# Shaping a nanobody against D-ribose pyranase

The target is a bacterial D-ribose pyranase, an enzyme that interconverts the ring forms of ribose.

Target sequence: MKKAALINSHISGVIAEMGHTERLTIVDAGFPVGDQVKRIDLALKKDVPRFMETLEAVLTELQVEEVTIANETKESNPVFYEEILSCLKKHNPKIHIREVIHENLKLEAAKSKAIVRTGEYTPFANVILKSGVVF

Starting nanobody: QVQLVESGGGLVQAGGSLRLSCAASGSSASSVSMGWYRQAPGKQRDFLAVILRSGSTSYADSVKGRFTISRDNAKNTAYLQMNSLKVEDTAVYYCAAWLSRYSQPDYWGQGTQVTVSS

Computed backbone of the complex, before any changes:
Amino acid sequence: MKKAALINSHISGVIAEMGHTERLTIVDAGFPVGDQVKRIDLALKKDVPRFMETLEAVLTELQVEEVTIANETKESNPVFYEEILSCLKKHNPKIHIREVIHENLKLEAAKSKAIVRTGEYTPFANVILKSGVVF
Amino acid sequence: QVQLVESGGGLVQAGGSLRLSCAASGSSASSVSMGWYRQAPGKQRDFLAVILRSGSTSYADSVKGRFTISRDNAKNTAYLQMNSLKVEDTAVYYCAAWLSRYSQPDYWGQGTQVTVSS
């Protein structure tokens, strides 16, 4: 059996293929995932899986140098926003934080290697994770 | 159950400073994240700042660098230090508290008026 915390084969496979500056996006249940990007759909039902547990599992394997998050996440859910950033900073204290309007986040997410869809019903629960290097 | 009581509002000249306080009381007062919003007449209630129990903070872009949120966990009290006040900062200021990360504020104070004169 896989010994690491992240056991999802589709996510682990994408991370293993990712190079410097390539992106993996994690989104809420309502986020539009277009036909031109790889969809990793984890959503089972309302709030299953939660966004934060998915993010935490991904961060056990992906080195992240930059996060893109919507301005609307801070405005609508400021505690949730700050907990996302605290989680990311725990893994990389030097992480670069980019904030954009949600409409631009949707456009940028389409350029990711994959979009991981969670069951999260909290609005604006979306991040674009840009891969760093481990060397 | 949490009750929030704001204090420290008033009239101040542009360029001046004010410090708002929000005292939380009740059975869950030690468990909440706390924050500040404001509402100008005819406008929506705008987010300003949040502070988690851990001390982590975030700010709206409009007040970053001028406003500082802090908390005293022993007193269950949050503070908003407002510097370099502008006429545009005139509003009713509301304290807010959250029980969880997944919700809108669960509790609101009654609000305190801040008026910035030129």
């Amino acid at each position: 059996m896989k010994k690491a915390a992240l056991i999802n084969s589709h996510i682990s496979g994408v991370i293993a293929e990712m190079g410097h500056t390539e992106r993996l996006t994690i989104v809420d249940a309502g986020f539009p995932v277009g036909d031109q990007v790889k969809r990793i759909d984890l959503a089972l039902k309302k709030d299953v899986p939660r966004f934060m547990e998915t993010l935490e599992a991904v961060l056990t394997e992906l080195q992240v140098e930059e996060v893109t998050i919507a301005n609307e996440t801070k405005e609508s859910n400021p505690v949730f926003y700050e907990e996302i950033l605290s989680c990311l900073k725990k893994h990389n204290p030097k992480i670069h934080i980019r904030e954009v309007i949600h409409e631009n986040l949707k456009l940028e997410a389409a350029k990711s290697k994959a979009i991981v869809r969670t069951g999260e019903y909290t609005p604006f629960a979306n991040v674009i994770l840009k891969s760093g290097v481990v060397f | 159950q949490v009750q929030l009581v704001e204090s420290g509002g008033g009239l101040v000249q542009a360029g001046g400073s004010l410090r708002l306080s929000c005292a939380a009381s009740g059975s869950s007062a030690s468990s909440v994240s706390m924050g500040w919003y404001r509402q100008a007449p005819g406008k929506q209630r705008d987010f300003l700042a949040v502070i988690l129990r851990s001390g982590s903070t975030s700010y709206a872009d409009s007040v970053k660098g001028r406003f500082t949120i802090s908390r005293d966990n022993a007193k269950n009290t949050a503070y908003l230090q407002m510097n370099s006040l502008k006429v545009e900062d005139t509003a009713v200021y509301y304290c807010a508290a959250w029980l969880s990360r997944y919700s809108q504020p669960d509790y609101w104070g009654q609000g305190t008026q801040v008026t910035v004169s030129s």

The site is mostly helical, centered on the target's Lys74 to Ser86, with Arg50, Met52 and Glu120 alongside. Residues are numbered sequentially along each chain, not by an antibody scheme. Every mutation is made in the binder and compared with the working design, the best so far. All structures and outcomes here are computed predictions, and real binding may differ.

## Round 1

Problem: With T57Y and Y102L, is the binder predicted to attach better?

Solution: No, far less well. In CDR3, Tyr102 lies against target Arg50, Phe80 and Glu120, whereas leucine finds no stable contact. The backbone of Tyr57, in CDR2, gains a hydrogen bond to target Glu82, apparently too little to compensate.

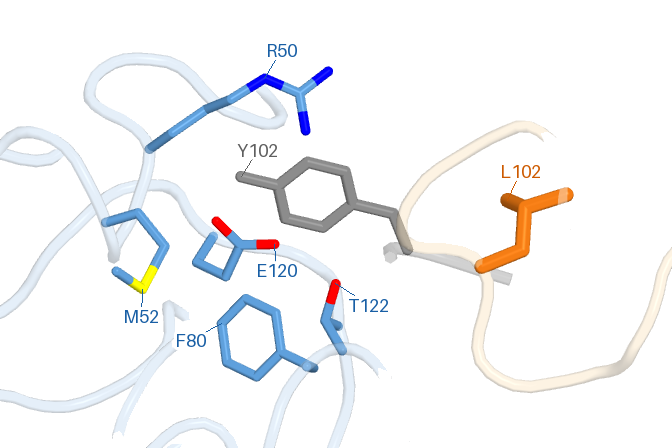
Y102L near target Arg50, Phe80 and Glu120, with the old side chain gray, the new one orange and target residues blue. In every panel, a dashed line is a polar contact in that particular model; the text counts only contacts that most of the models share.

## Round 2

Problem: Does S33I damage the modelled interface?

Solution: Yes, binding likely suffers badly. Ser33, in CDR1, touches target Val79. With isoleucine the binder has no reliable placement, so contacts cannot explain the loss.

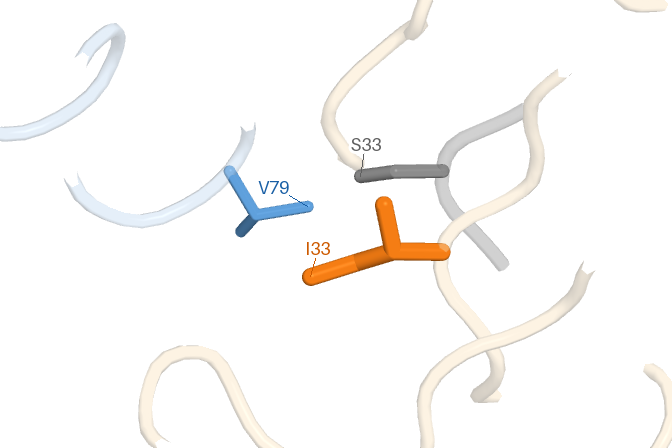
S33I beside target Val79.

## Round 3

Problem: Would a variant with S58T and R101V outcompete the working design?

Solution: Plausibly yes, and both mutations carry forward. In CDR2, Thr58 keeps serine's hydrogen bond to target Glu82 and contact with Tyr81, and adds packing against Lys74 and Glu82. Val101 gives up arginine's salt bridge to target Glu83 but touches Val79 and bonds to Asn77 through its backbone. Binder Tyr102 now rests on target Met52, previously contacted by arginine, and hydrogen-bonds to its backbone.

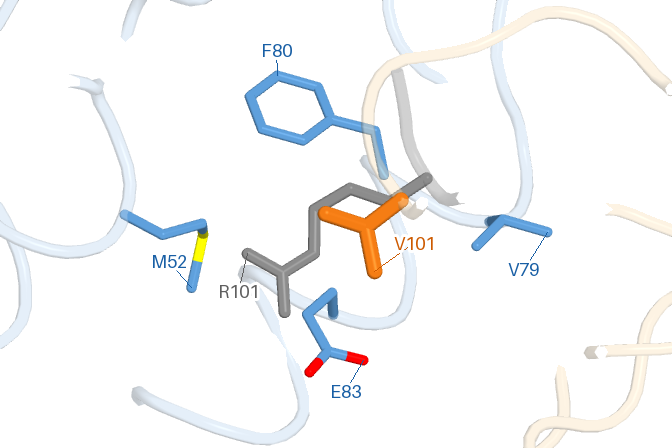
R101V among target Met52, Val79, Phe80 and Glu83.

## Round 4

Problem: Would passing over Y102R mean missing a better binder?

Solution: No, predicted binding falls steeply. Arginine forms a salt bridge with target Asp47, but sits near the like-charged Arg50 and loses tyrosine's contacts with Met52, Phe80 and Glu120.

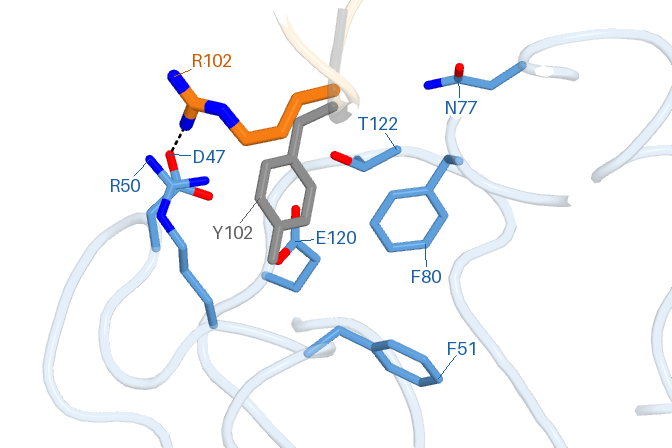
Y102R near target Asp47, Arg50 and Phe80.

## Round 5

Problem: Is the variant with S33I and T58L a stronger predicted binder?

Solution: No, about equivalent, so the working design stays. Leu58 trades threonine's hydrogen bond to target Glu82 and contact with Lys74 for packing on Pro78. Ile33 touches target Val79, as serine does, so isoleucine can fit here in some settings.

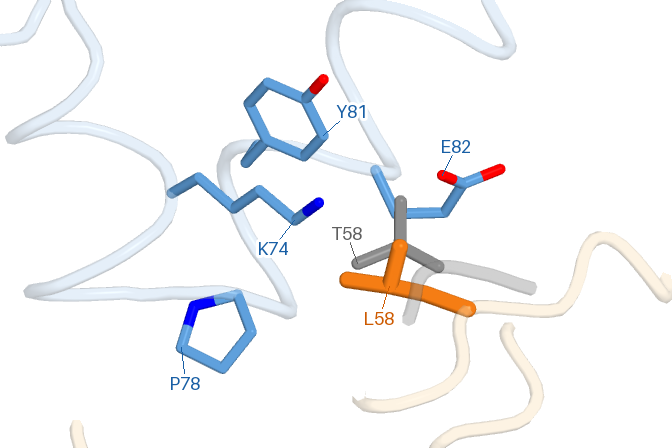
T58L among target Lys74, Pro78, Tyr81 and Glu82.

## Round 6

Problem: True or false: S56G loosens predicted binding.

Solution: False; it tightens, and S56G joins the working design. Ser56 touches target Glu82 and hydrogen-bonds to Ser86, while glycine only grazes them. However, the backbone of binder Thr57 now bonds to Glu82, perhaps because glycine lets CDR2 settle differently.

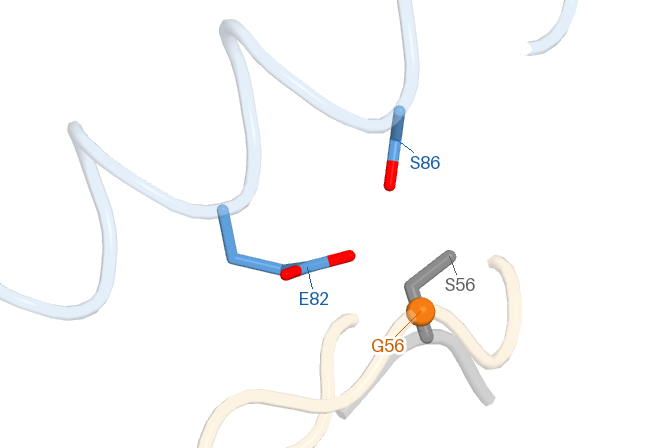
S56G beside target Glu82 and Ser86.

## Round 7

Problem: Does the binder attach better in the model after V50I and Y102M?

Solution: No, far less well, and no dependable pose emerges. The pair alters both binder Val50, a CDR2 residue resting on target Pro78 and Val79, and the Tyr102 ring, so the blame cannot be divided.

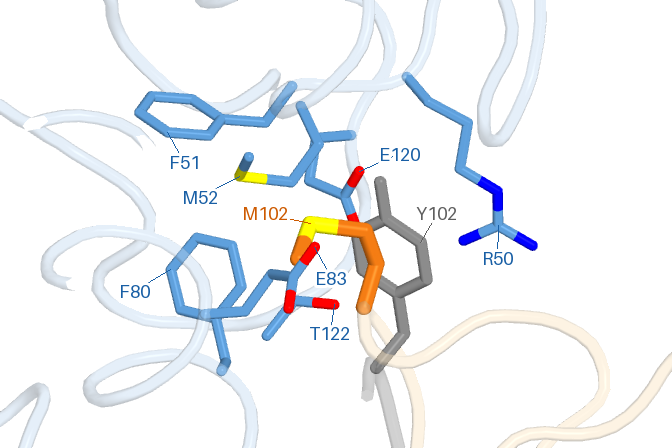
Y102M with target Arg50, Met52, Phe80 and Glu120.

## Round 8

Problem: Is T58S expected to harm the interface?

Solution: Yes, binding likely suffers. Serine keeps the hydrogen bond to target Glu82 but loses contact with Lys74. This single change suggests that threonine's methyl group provides useful packing.

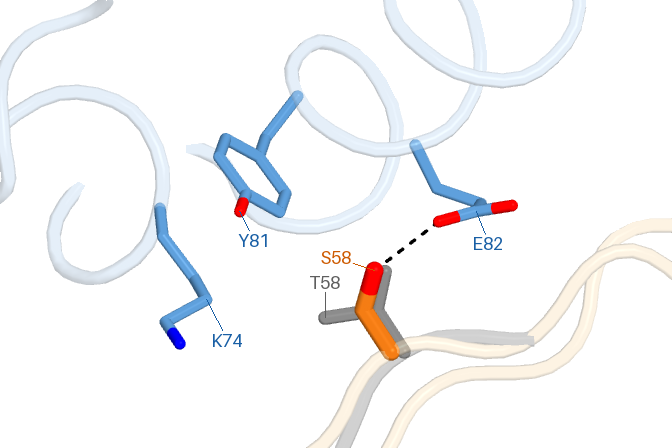
T58S beside target Lys74, Tyr81 and Glu82.

## Round 9

Problem: Would a variant with V50N and Y102F beat the working design?

Solution: No, it is predicted to lose heavily, with no trustworthy pose. Asparagine brings a polar amide to the position facing target Pro78 and Val79, while phenylalanine lacks tyrosine's hydroxyl. Either could matter.

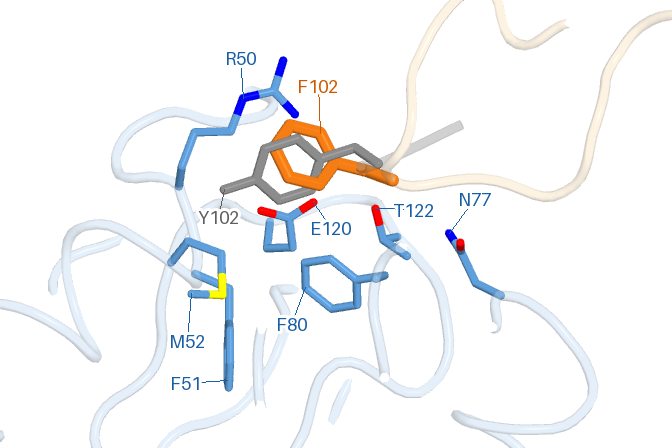
Y102F with target Arg50, Met52, Phe80 and Glu120.

## Round 10

Problem: If we skip Y102F on its own, do we miss a better binder?

Solution: No, predicted binding declines sharply. The ring still meets target Arg50, Met52, Phe80 and Glu120, but the hydrogen bond to Met52's backbone disappears, as does the one from binder Tyr59's backbone to target Lys74. The hydroxyl at 102 seems to matter greatly.

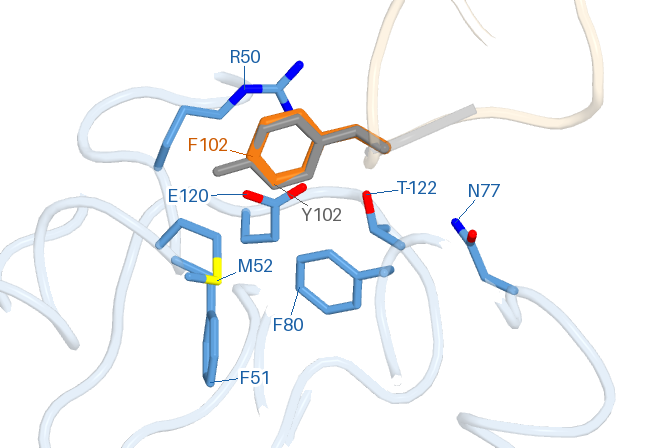
Y102F alone, near target Arg50, Met52, Phe80 and Glu120.

## Round 11

Problem: Do Y102Q and S103M make a stronger predicted binder?

Solution: No, a much weaker one. Of tyrosine's partners, glutamine keeps only target Arg50, suggesting that a polar group cannot stand in for the phenol ring. Ser103 brushes target Asn77 and Val79, while methionine makes no lasting contact.

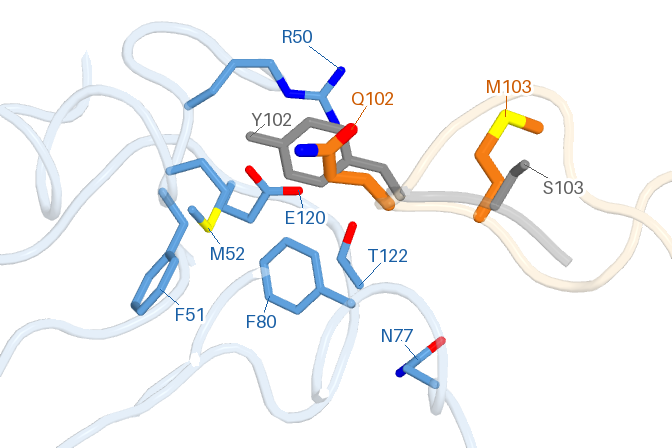
Y102Q and S103M near target Arg50, Asn77 and Phe80.

## Round 12

Problem: True or false: T58L with Y59G weakens modelled binding.

Solution: True, by a wide margin. Leu58 adds packing on target Pro78 but cannot hydrogen-bond to Glu82, and Gly59 loses Tyr59's backbone bond to target Lys74. Since leucine is tolerated in round 5, glycine may be unsettling this stretch, though it is not tested alone.

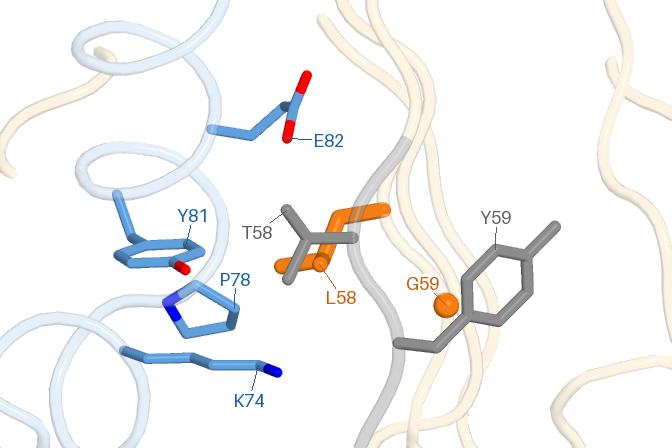
T58L and Y59G near target Lys74, Pro78, Tyr81 and Glu82.

## Round 13

Problem: Is attachment predicted to improve with V101N and Y102W?

Solution: No, it is far poorer. Asn101 loses valine's contacts with target Asn77, Phe80 and Glu83. Trp102 still covers target Arg50, Met52 and Phe80, but swaps Glu120 for Thr122 and lacks the hydrogen bond to Met52.

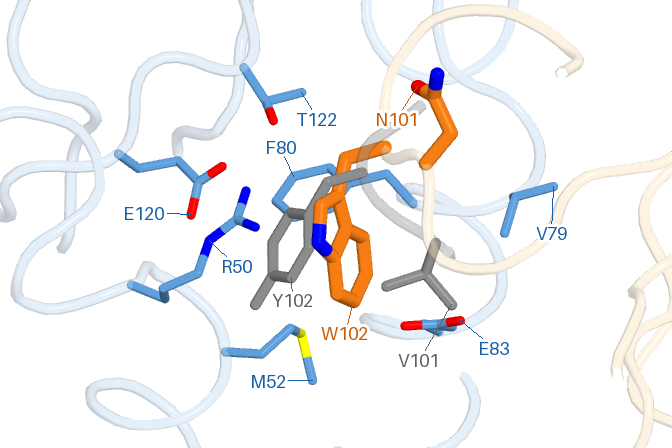
V101N and Y102W near target Met52, Phe80, Glu83 and Thr122.

## Round 14

Problem: Do S33G and Y102P hurt the computed interface?

Solution: Yes, severely, and the model cannot place the binder with confidence. Ser33 only skims target Val79, so losing the tyrosine to a backbone-constraining proline is the likelier cause.

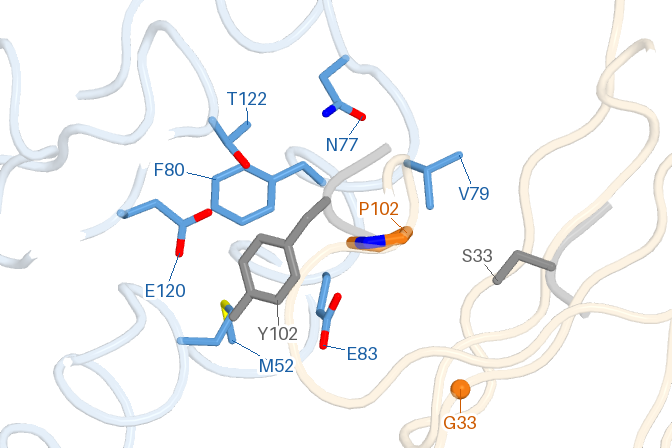
S33G and Y102P with target Met52, Val79 and Phe80.

## Round 15

Problem: Would a variant with T57S and V101R outcompete the working design?

Solution: No, plausibly it would lose. Ser57 lacks threonine's backbone bond to target Glu82. Arg101 regains its salt bridge to target Glu83 and its contact with Met52, while binder Tyr102 loses its hold on Met52. The two side chains may compete for that spot.

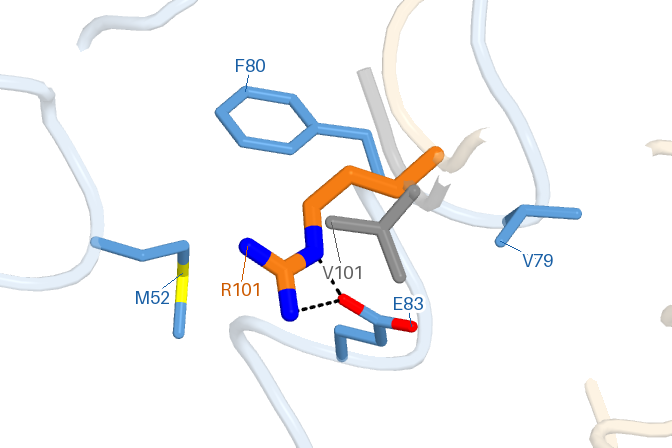
V101R among target Met52, Val79, Phe80 and Glu83.

## Round 16

Problem: Would leaving out Y102L, tried alone, cost us a better binder?

Solution: No, predicted binding drops greatly, and the pose becomes uncertain. Leucine offers neither the flat ring nor the hydroxyl that tyrosine appears to use around target Met52 and Phe80.

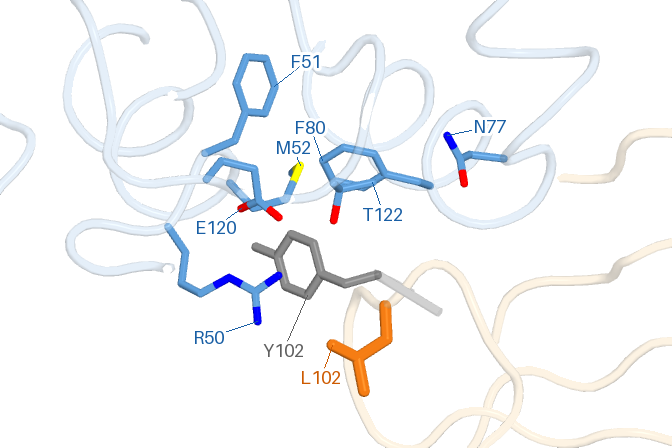
Y102L with target Arg50, Met52, Phe80 and Glu120.

## Round 17

Problem: Is the variant with S33A and P105A expected to bind more strongly?

Solution: Yes, and both mutations are kept. Ala33 nestles against target Val79, which serine only skims, and binder Val101 also reaches it. Position 105 has no steady target contact either way, though alanine might relax CDR3. Neither mutation can take sole credit.

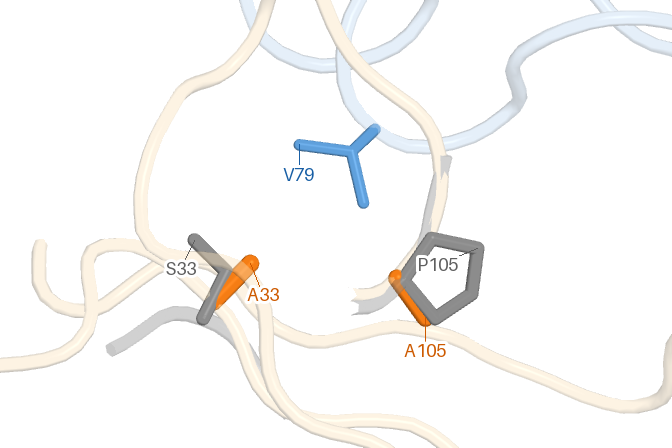
S33A and P105A, with target Val79.

## What the target asks of a binder

The best design carries S33A, S56G, S58T, R101V and P105A. It is predicted to bind far better than the starting nanobody, with a confidently modelled interface.

Final sequence: QVQLVESGGGLVQAGGSLRLSCAASGSSASSVAMGWYRQAPGKQRDFLAVILRSGGTTYADSVKGRFTISRDNAKNTAYLQMNSLKVEDTAVYYCAAWLSVYSQADYWGQGTQVTVSS

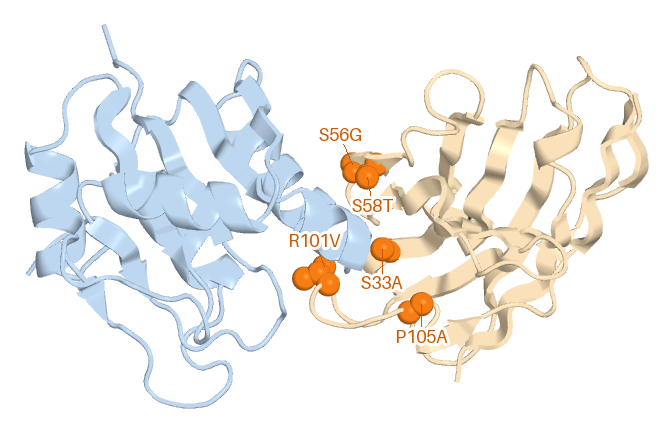
The final complex, with the target pale blue, the binder pale orange and side chains that differ from the start as orange spheres.

Above all, the predictions favor tyrosine at binder position 102, packed against target Arg50, Met52, Phe80 and Glu120 and hydrogen-bonded to Met52's backbone. Every variant replacing it fares far worse, even phenylalanine alone.

Around target Pro78 and Val79, the favored design uses compact nonpolar side chains at binder positions 33, 50 and 101, although their separate contributions are not isolated. In CDR2, the predictions favor glycine at 56 and threonine at 58, which both packs against the target helix and hydrogen-bonds to Glu82. Binder Thr57 and Tyr59 add backbone bonds to target Glu82 and Lys74, and framework Asp61 forms a salt bridge with Lys74.

The predictions caution against glycine at binder position 59 and against giving up packing for a charge pair: variants with arginine at 101 or 102 form salt bridges yet fall behind.